Nanobody design against a DUF3710 domain-containing protein

A strand glutamine marks the site on this DUF3710 domain-containing protein: in the starting model, the nanobody's CDR1 rests against it while the CDR3 backbone hydrogen-bonds to it.

Target: MKFGRGGRSQVEPEIVADSDEVELEDGDEVVDELDADVPAEFGDEVDWRADGPFDYEEVDLGTDVPRIDLDTLILTPWDGLNLQLQVDEQSRRVLAVTGVWAESGLEVVLFAAPGTAGMADELREEAIAEAAELSGTTEVTDGPFGPQIQRVLPQPGPTGEQLFHVSRVWFVEGPKWLLRGTLLGEAALPDAPESKAAPFVEFFRNLVVRRGNQPLVPGDRITMNLPEGAG

Starting nanobody: QWQLVESGGGLVQAGGSLRLSCTASGRISIFGESGWYRQTAGNEREWVAFIDVFGGTEYADSVKGRFTISRDNAKNTVYLQMNSLKPEDTAVYYCARNQFDPSTGRNEEYWGQGTPVTVSS

Modelled complex:
């Protein structure tokens, strides 16, 4: 018998925004593309946050959707998403949030960033170099939030066999902050259907960052509140 | 590594109360979903209660209204308050956590050693 909430279904959330193709032909050519944002494949001016993740000062959060407020990061999980908090034992602050669904997870970390763009590119370069130092491989591909890194790192297995750890890494810059998302498990496999990643992409888009005015050095981790608990 | 340590079991008369505790031993830095299970001789483990890191709870029908699961994140401890105990609650009680390890990309299960509870009539 496996631990967990009983026989809880592991289906994708209902809020996957891809129910397009309902309009047929109205004959009108008025489309948002005439005055809409440029698609994600062009230019230094692409807004990789147009559909999220958001800065708290950019949005008006309603109360009709359940949210989890960890002070510097506000989450909107789907029903049944298992959330884990990585906690620094000394400060009792949350360092990372991981959303777990089936055999996959998305680890989210928040960093202080400068007021100017560029940190995401620097962190991508660092991640590539780190993988090479660990005798791993990387590939930069088009992702939902700009360039993403697909990584394969060697890892010893329980009996000494060589296994591999795969991940897809996203970096998204906002006002004085940067979010890193690391997709792991079955959804991160190179040949995994994108339907496995899609709920995690939606979860990441719905993150809201409350950077606040705490003075931090760019590159510093921005920590979150540990909930007291209860029951 | 770390481990889960249950305590608080023992012998109690029907109608009585016990509180079980489950504390992570060692250096643990991941807080997530926790639960209680119980097992009688010759039977499979039976789910009892569940709590998420934010305090959301769920109970098996056989204990609903009598048992309360809670957590104190500052102490890294999960509790099971058992009231109005019945002889059929006699079992070995286990706490458990299922954790996703970001460094491996895999789910791992952690179980305590079990703490016996005997409810006499």
């Amino acid at each position: 018998m496996k631990f967990g909430r009983g026989g809880r279904s592991q289906v994708e959330p209902e809020i996957v925004a891809d129910s397009d193709e309902v309009e047929l032909e109205d004959g009108d050519e008025v489309v948002d593309e005439l005055d809409a944002d440029v698609p994600a494949e062009f230019g230094d001016e692409v807004d990789w946050r147009a559909d999220g993740p958001f800065d708290y000062e950019e949005v008006d959060l309603g109360t009709d959707v359940p949210r989890i407020d960890l002070d510097t990061l506000i989450l909107t999980p789907w029903d049944g998403l298992n959330l884990q908090l990585q906690v620094d034992e000394q400060s009792r602050r949350v360092l990372a949030v991981t959303g777990v669904w089936a055999e996959s997870g998305l680890e989210v970390v928040l960093f202080a960033a400068p007021g100017t763009a560029g940190m995401a590119d620097e962190l991508r370069e660092e991640a590539i170099a780190e993988a090479a130092e660990l005798s791993g491989t990387t590939e930069v591909t088009d992702g939902p939030f700009g360039p993403q890194i697909q990584r394969v790192l060697p890892q010893p297995g329980p009996t000494g066999e060589q296994l591999f750890h795969v991940s897809r890494v996203w970096f998204v810059e906002g006002p004085k902050w940067l979010l890193r998302g690391t997709l792991l498990g079955e959804a991160a496999l190179p040949d995994a259907p994108e339907s496995k990643a899609a709920p995690f992409v939606e979860f990441f888009r719905n993150l809201v960052v409350r950077r606040g005015n705490q003075p931090l050095v760019p590159g510093d981790r921005i920590t979150m509140n540990l909930p007291e608990g209860a029951g | 590594q770390w481990q889960l340590v249950e305590s608080g079991g023992g012998l109690v008369q029907a109608g009585g109360s016990l509180r079980l505790s489950c504390t992570a031993s060692g250096r643990i830095s991941i807080f997530g979903e926790s639960g209680w299970y119980r097992q009688t001789a010759g039977n499979e483990r039976e789910w009892v209660a569940f709590i998420d890191v934010f305090g959301g709870t769920e109970y098996a029908d056989s204990v609903k209204g009598r048992f309360t699961i809670s957590r104190d994140n500052a102490k890294n401890t999960v509790y099971l308050q058992m009231n109005s105990l019945k002889p059929e609650d006699t079992a070995v009680y286990y706490c458990a956590r299922n954790q996703f390890d970001p460094s491996t990309g895999r789910n791992e299960e952690y179980w305590g050693q079990g703490t016996p509870v005997t409810v006499s009539s």

All structures, and all verdicts on whether a substitution helps, harms or spares binding, are computed rather than measured. Numbering is sequential along each chain, not by an antibody scheme. Each step modifies the template, the best design so far, and is compared with it.

Step 1, R27->L/G55->R/N107->G/E109->D, ranks worse than the starting template. In CDR3, G107 gives up hydrogen bonds to target A102 and E103, while D109 adds one to the target F3 backbone. CDR1's L27 eases off target E89. In CDR2, R55 reaches target E228 and G229, but framework R71 loses target G229 and A230. The losses may outweigh the gains, though no substitution is isolated.

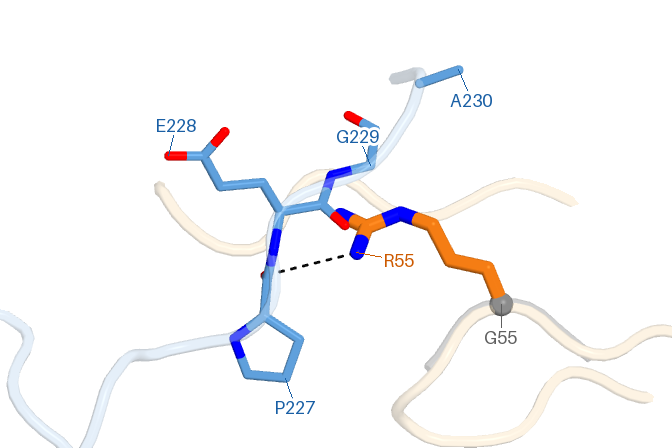
G55->R is shown with the old residue in gray, the new in orange, and target P227, E228, G229 and A230 in blue. In every panel, a dashed line is a polar contact in that particular model; the description keeps to bonds found in a majority of the models.

Step 2, I30->S/F31->S, scores far below the template. These CDR1 side chains originally lie against target Q84 and V87. The serines lose that packing, although S31 keeps the backbone hydrogen bond to target L85. Backbone pairing with this strand seems to need nonpolar support.

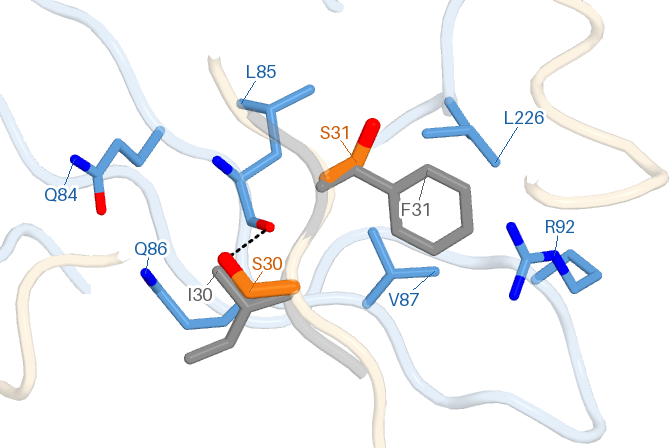
I30->S/F31->S appears beside target Q84, L85, Q86 and V87.

Step 3, S29->N/F31->G/F100->L/P102->A, gives a much poorer predicted binder. Binder positions 29 and 31 lose their backbone bonds to target V87 and L85, and I30 pairs with L85 instead. In CDR3, F100 covers target T98, V100, S104, G105 and L184, of which leucine retains only V100. Either loop could account for the drop.

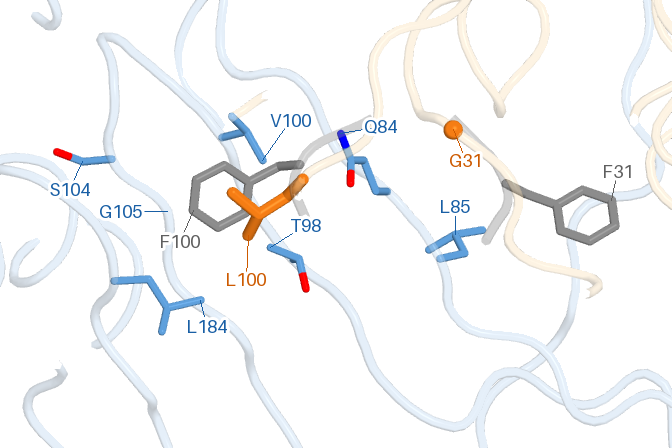
F31->G/F100->L is drawn with target Q84, L85, V100 and L184.

Step 4, N107->L, ranks about level with the template and is not kept. Leucine cannot make the asparagine's hydrogen bonds to target A102 and E103. They appear dispensable, or are offset as binder R45 and N98 gain contacts with target M1 and F3.

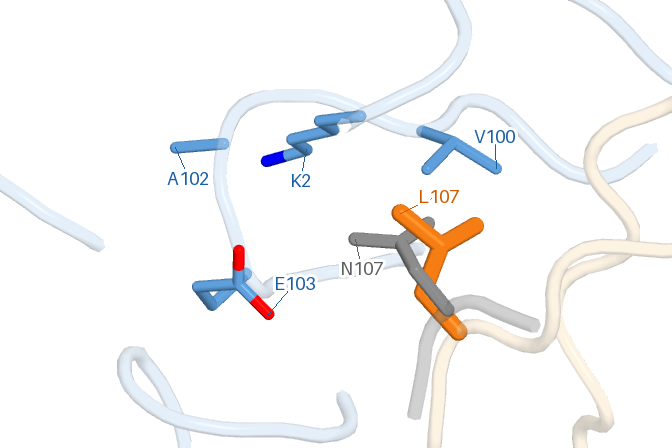
N107->L is shown near target V100, A102 and E103.

Step 5, I28->T/F31->S/S103->R/R106->K, ranks far worse. T28 trades a backbone bond to target E89 for contact with target Q86, and the substituted CDR3 residues only graze the target, before and after. S31 again holds target L85 without covering V87, a loss shared with step 2 that makes it a plausible cause.

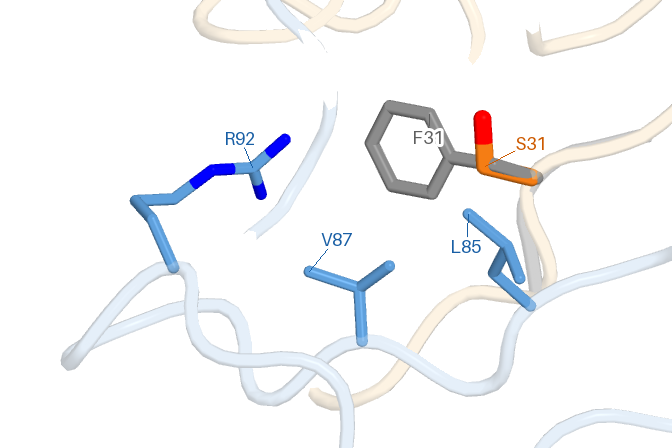
F31->S is drawn with target L85, V87 and R92.

Step 6, S103->M, scores far below the template. Both residues merely brush target Q155 and H165, yet the nanobody shifts, and framework R71 and N73 lose backbone bonds to target A230 and E228. The local contacts do not explain this; the small serine may help shape CDR3.

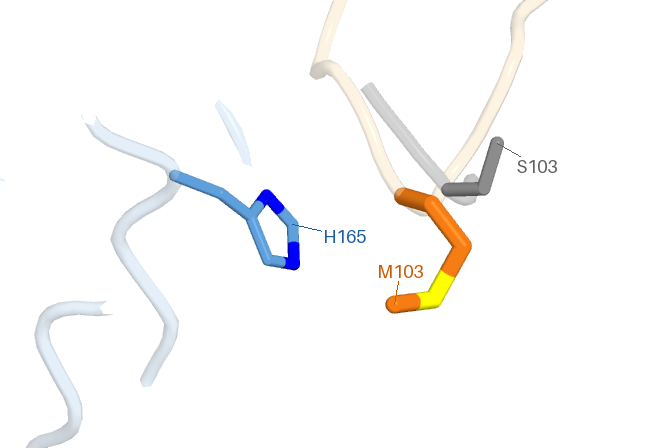
S103->M appears next to target H165.

Step 7, R97->F/N98->S, is a much poorer predicted binder. Contact between these CDR3 positions and target F3 hardly changes, while binder R71 and N73 loosen their hold on target G229 and E228. An indirect effect through the base of the loop is possible.

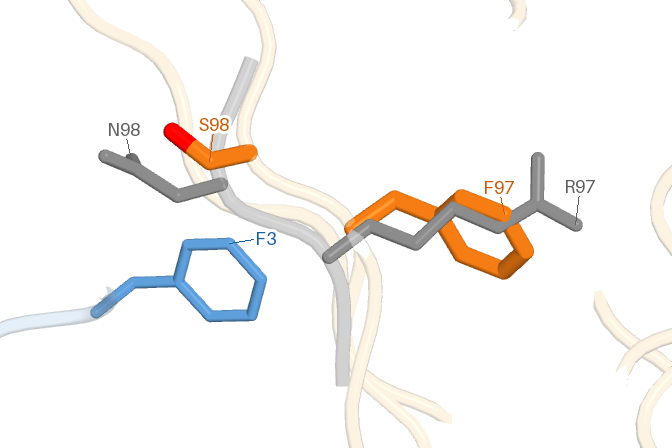
R97->F/N98->S is shown with target F3.

Step 8, F100->Q/G105->L, ranks far worse. The variant cannot be placed reliably, so its contacts are unknown. Glutamine removes the ring that covers target V100 and L184, and leucine adds bulk where the binder's glycine skims target H165 and G185. Either could unseat CDR3.

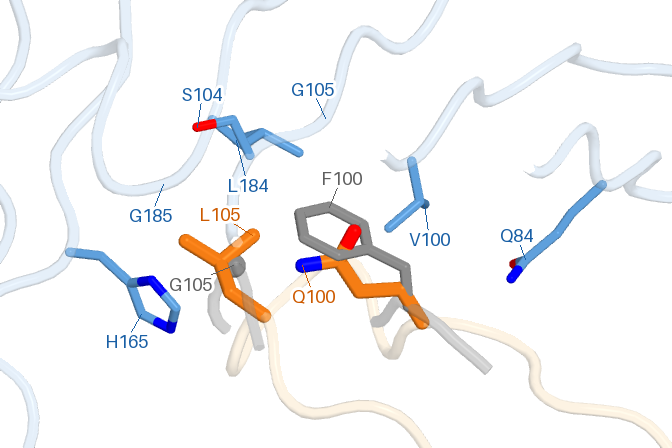
F100->Q/G105->L is drawn with target Q84, V100, H165 and L184.

Step 9, F54->L, scores below the template. This CDR2 phenylalanine nestles among target I68, L83, L85 and P227, whereas leucine reaches only I68. Both are hydrophobic, so the patch probably rewards the ring's breadth.

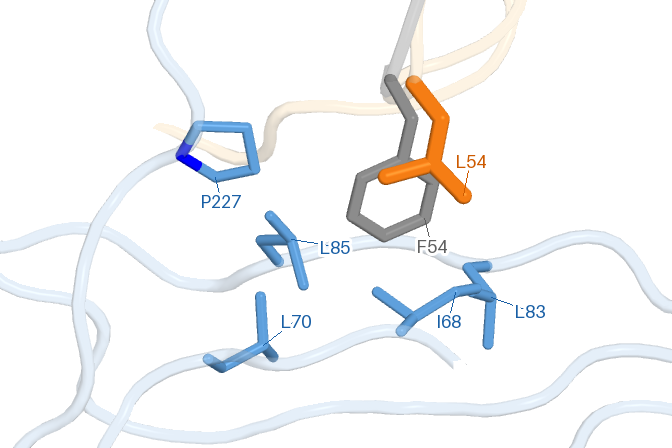
F54->L appears among target I68, L70, L83, L85 and P227.

Step 10, F100->E, makes a far poorer predicted binder. Glutamate keeps contact with target V100 but loses the remaining packing and the backbone bond to target Q84, and the pose shifts. This substitution isolates binder position 100, and suggests that a charge is a poor replacement for a ring on this largely nonpolar surface.

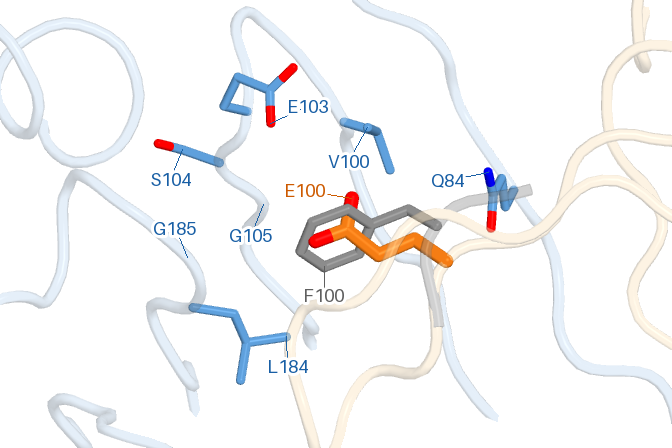
F100->E is shown with target Q84, V100, E103 and L184.

Step 11, F31->W/S34->T/G55->K/F100->S, scores far below the template. No dependable pose emerges. Losing the packing of binder F100 is a likely contributor, given step 10, so little can be concluded about the other substitutions.

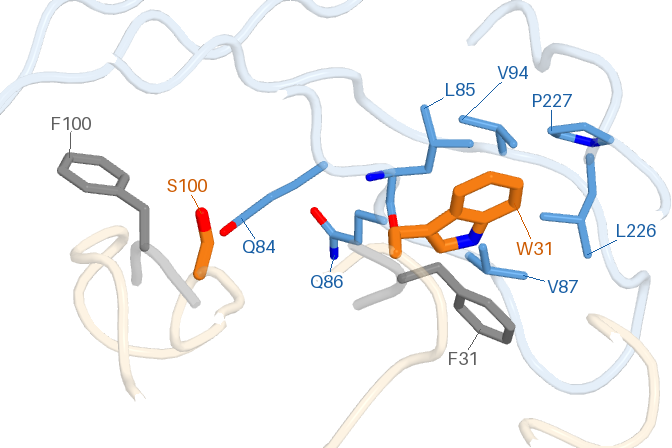
F31->W/F100->S is laid onto the template's pose beside target Q84, L85, V87 and L226.

Step 12, E33->I, ranks far worse. The CDR1 glutamate forms a salt bridge with target R8 and a hydrogen bond with target N82. Isoleucine can supply neither, and in a different pose it lies against target Q155, L163 and H165. Lost polar contacts or the branched side chain's effect on the loop could be responsible.

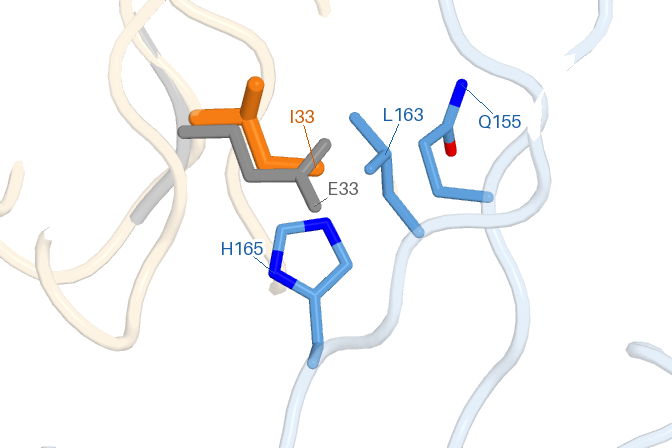
E33->I is shown near target Q155, L163 and H165, with the old binder laid onto the new pose.

Step 13, P102->Y, is a much poorer predicted binder. Tyrosine presses against target E107 and L184, which proline only grazes, while binder N73 loses its backbone bond to target E228. The added contact does not pay, perhaps because proline holds CDR3 in a useful shape.

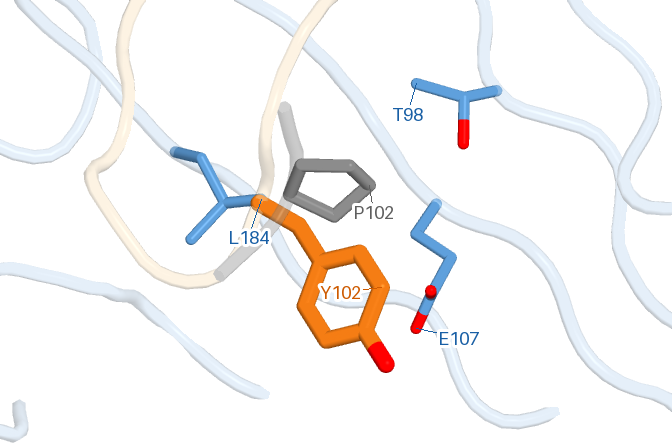
P102->Y is drawn with target T98, E107 and L184.

Step 14, G35->M/E58->M, scores far below the template. CDR2 loses the salt bridge from E58 to target R5, neither methionine finds a lasting partner, and the pose shifts. The missing charge may matter, as may crowding where CDR1 had a glycine.

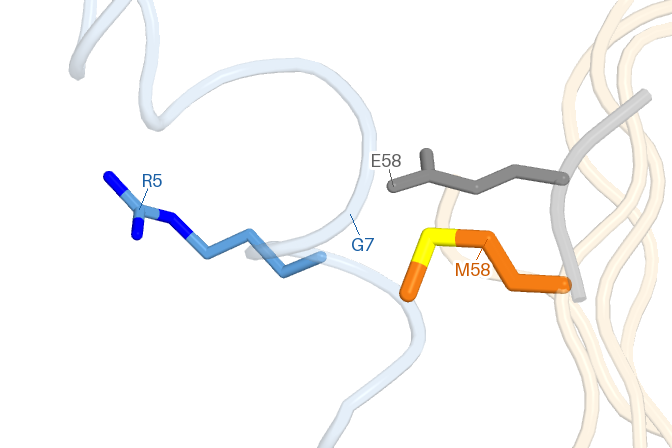
E58->M appears near target R5 and G7.

Step 15, E33->P/G56->K, ranks better and becomes the template. In CDR2, K56 forms a salt bridge with target D79, where glycine had no stable contact. P33 still rests on target N82 but gives up the glutamate's polar bonds, so those are not essential in this combination. The new charge pair, a stiffer CDR1 or both may explain the gain.

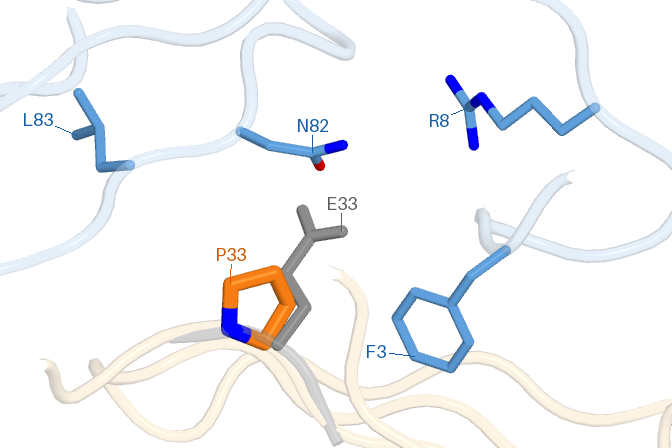
E33->P is shown with target F3, R8, N82 and L83.

Step 16, G32->S, scores above the new template and is carried forward. Like the glycine, serine only skims target Q84, while over in CDR3 the S103 backbone gains a hydrogen bond to target H165. Direct contacts explain little here; serine may restrict the flexibility of CDR1.

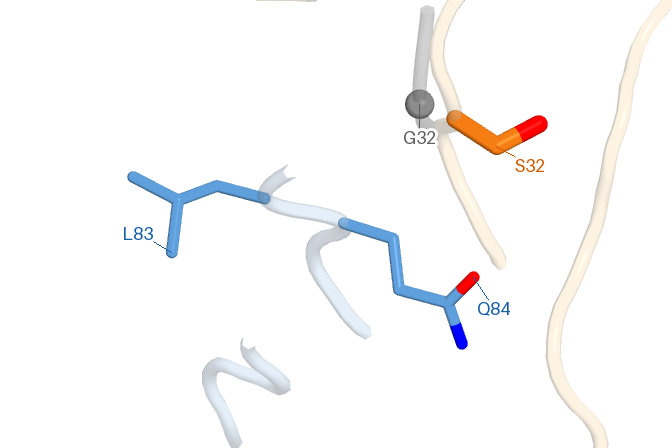
G32->S is drawn beside target L83 and Q84.

Step 17, S29->F/F31->L/N98->R/N107->L, is a better predicted binder and is kept. F29 preserves the backbone bond to target V87 and adds packing against V87 and E89. L31 still pairs with target L85 and covers V87, though it loses L226, so an aliphatic side chain can serve here. R98 takes over the bond to the target A102 backbone from binder N107 and forms a salt bridge with target E103, which L107 also touches. N107->L alone is neutral on the starting template, hinting that the gain involves the other substitutions, but none is isolated.

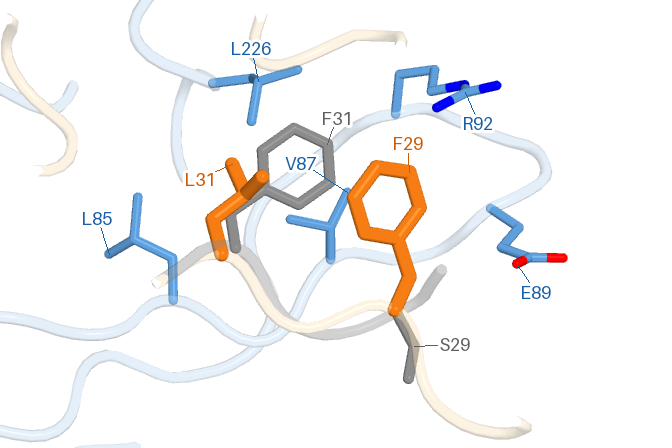
S29->F/F31->L appears with target L85, V87, E89 and L226.

The best design overall comes from step 17. It carries S29->F/F31->L/G32->S/E33->P/G56->K/N98->R/N107->L, ranks far better than the start and has a confidently predicted interface.

Final nanobody: QWQLVESGGGLVQAGGSLRLSCTASGRIFILSPSGWYRQTAGNEREWVAFIDVFGKTEYADSVKGRFTISRDNAKNTVYLQMNSLKPEDTAVYYCARRQFDPSTGRLEEYWGQGTPVTVSS

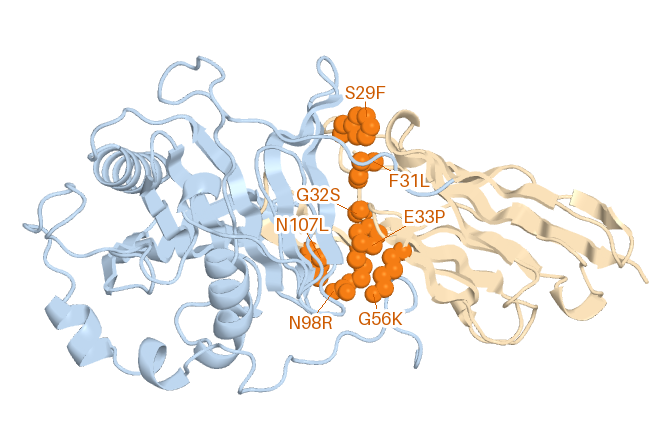
The whole final complex shows the target in pale blue and the binder in pale orange, with side chains that differ from the start as orange spheres.

The predictions favor a binder whose CDR1 backbone pairs with target L85 and V87, supported by hydrophobic side chains at binder positions 29 to 31 and followed by S32 and P33. They favor phenylalanine at binder position 54, against target I68, L83 and P227, and especially at 100, against target V100 and L184. Binder K56 and R98 suit the acidic target D79 and E103, although each improves the ranking only as part of a combination.

Designs are expected to fare worse with serine or glycine at binder position 31, isoleucine at 33, leucine at 54, a polar or charged residue at 100, or bulky replacements for P102 and S103. Framework contacts from R71 and N73 to the target's C-terminal tail weaken in several poorer designs, so they are worth checking even after a substitution elsewhere.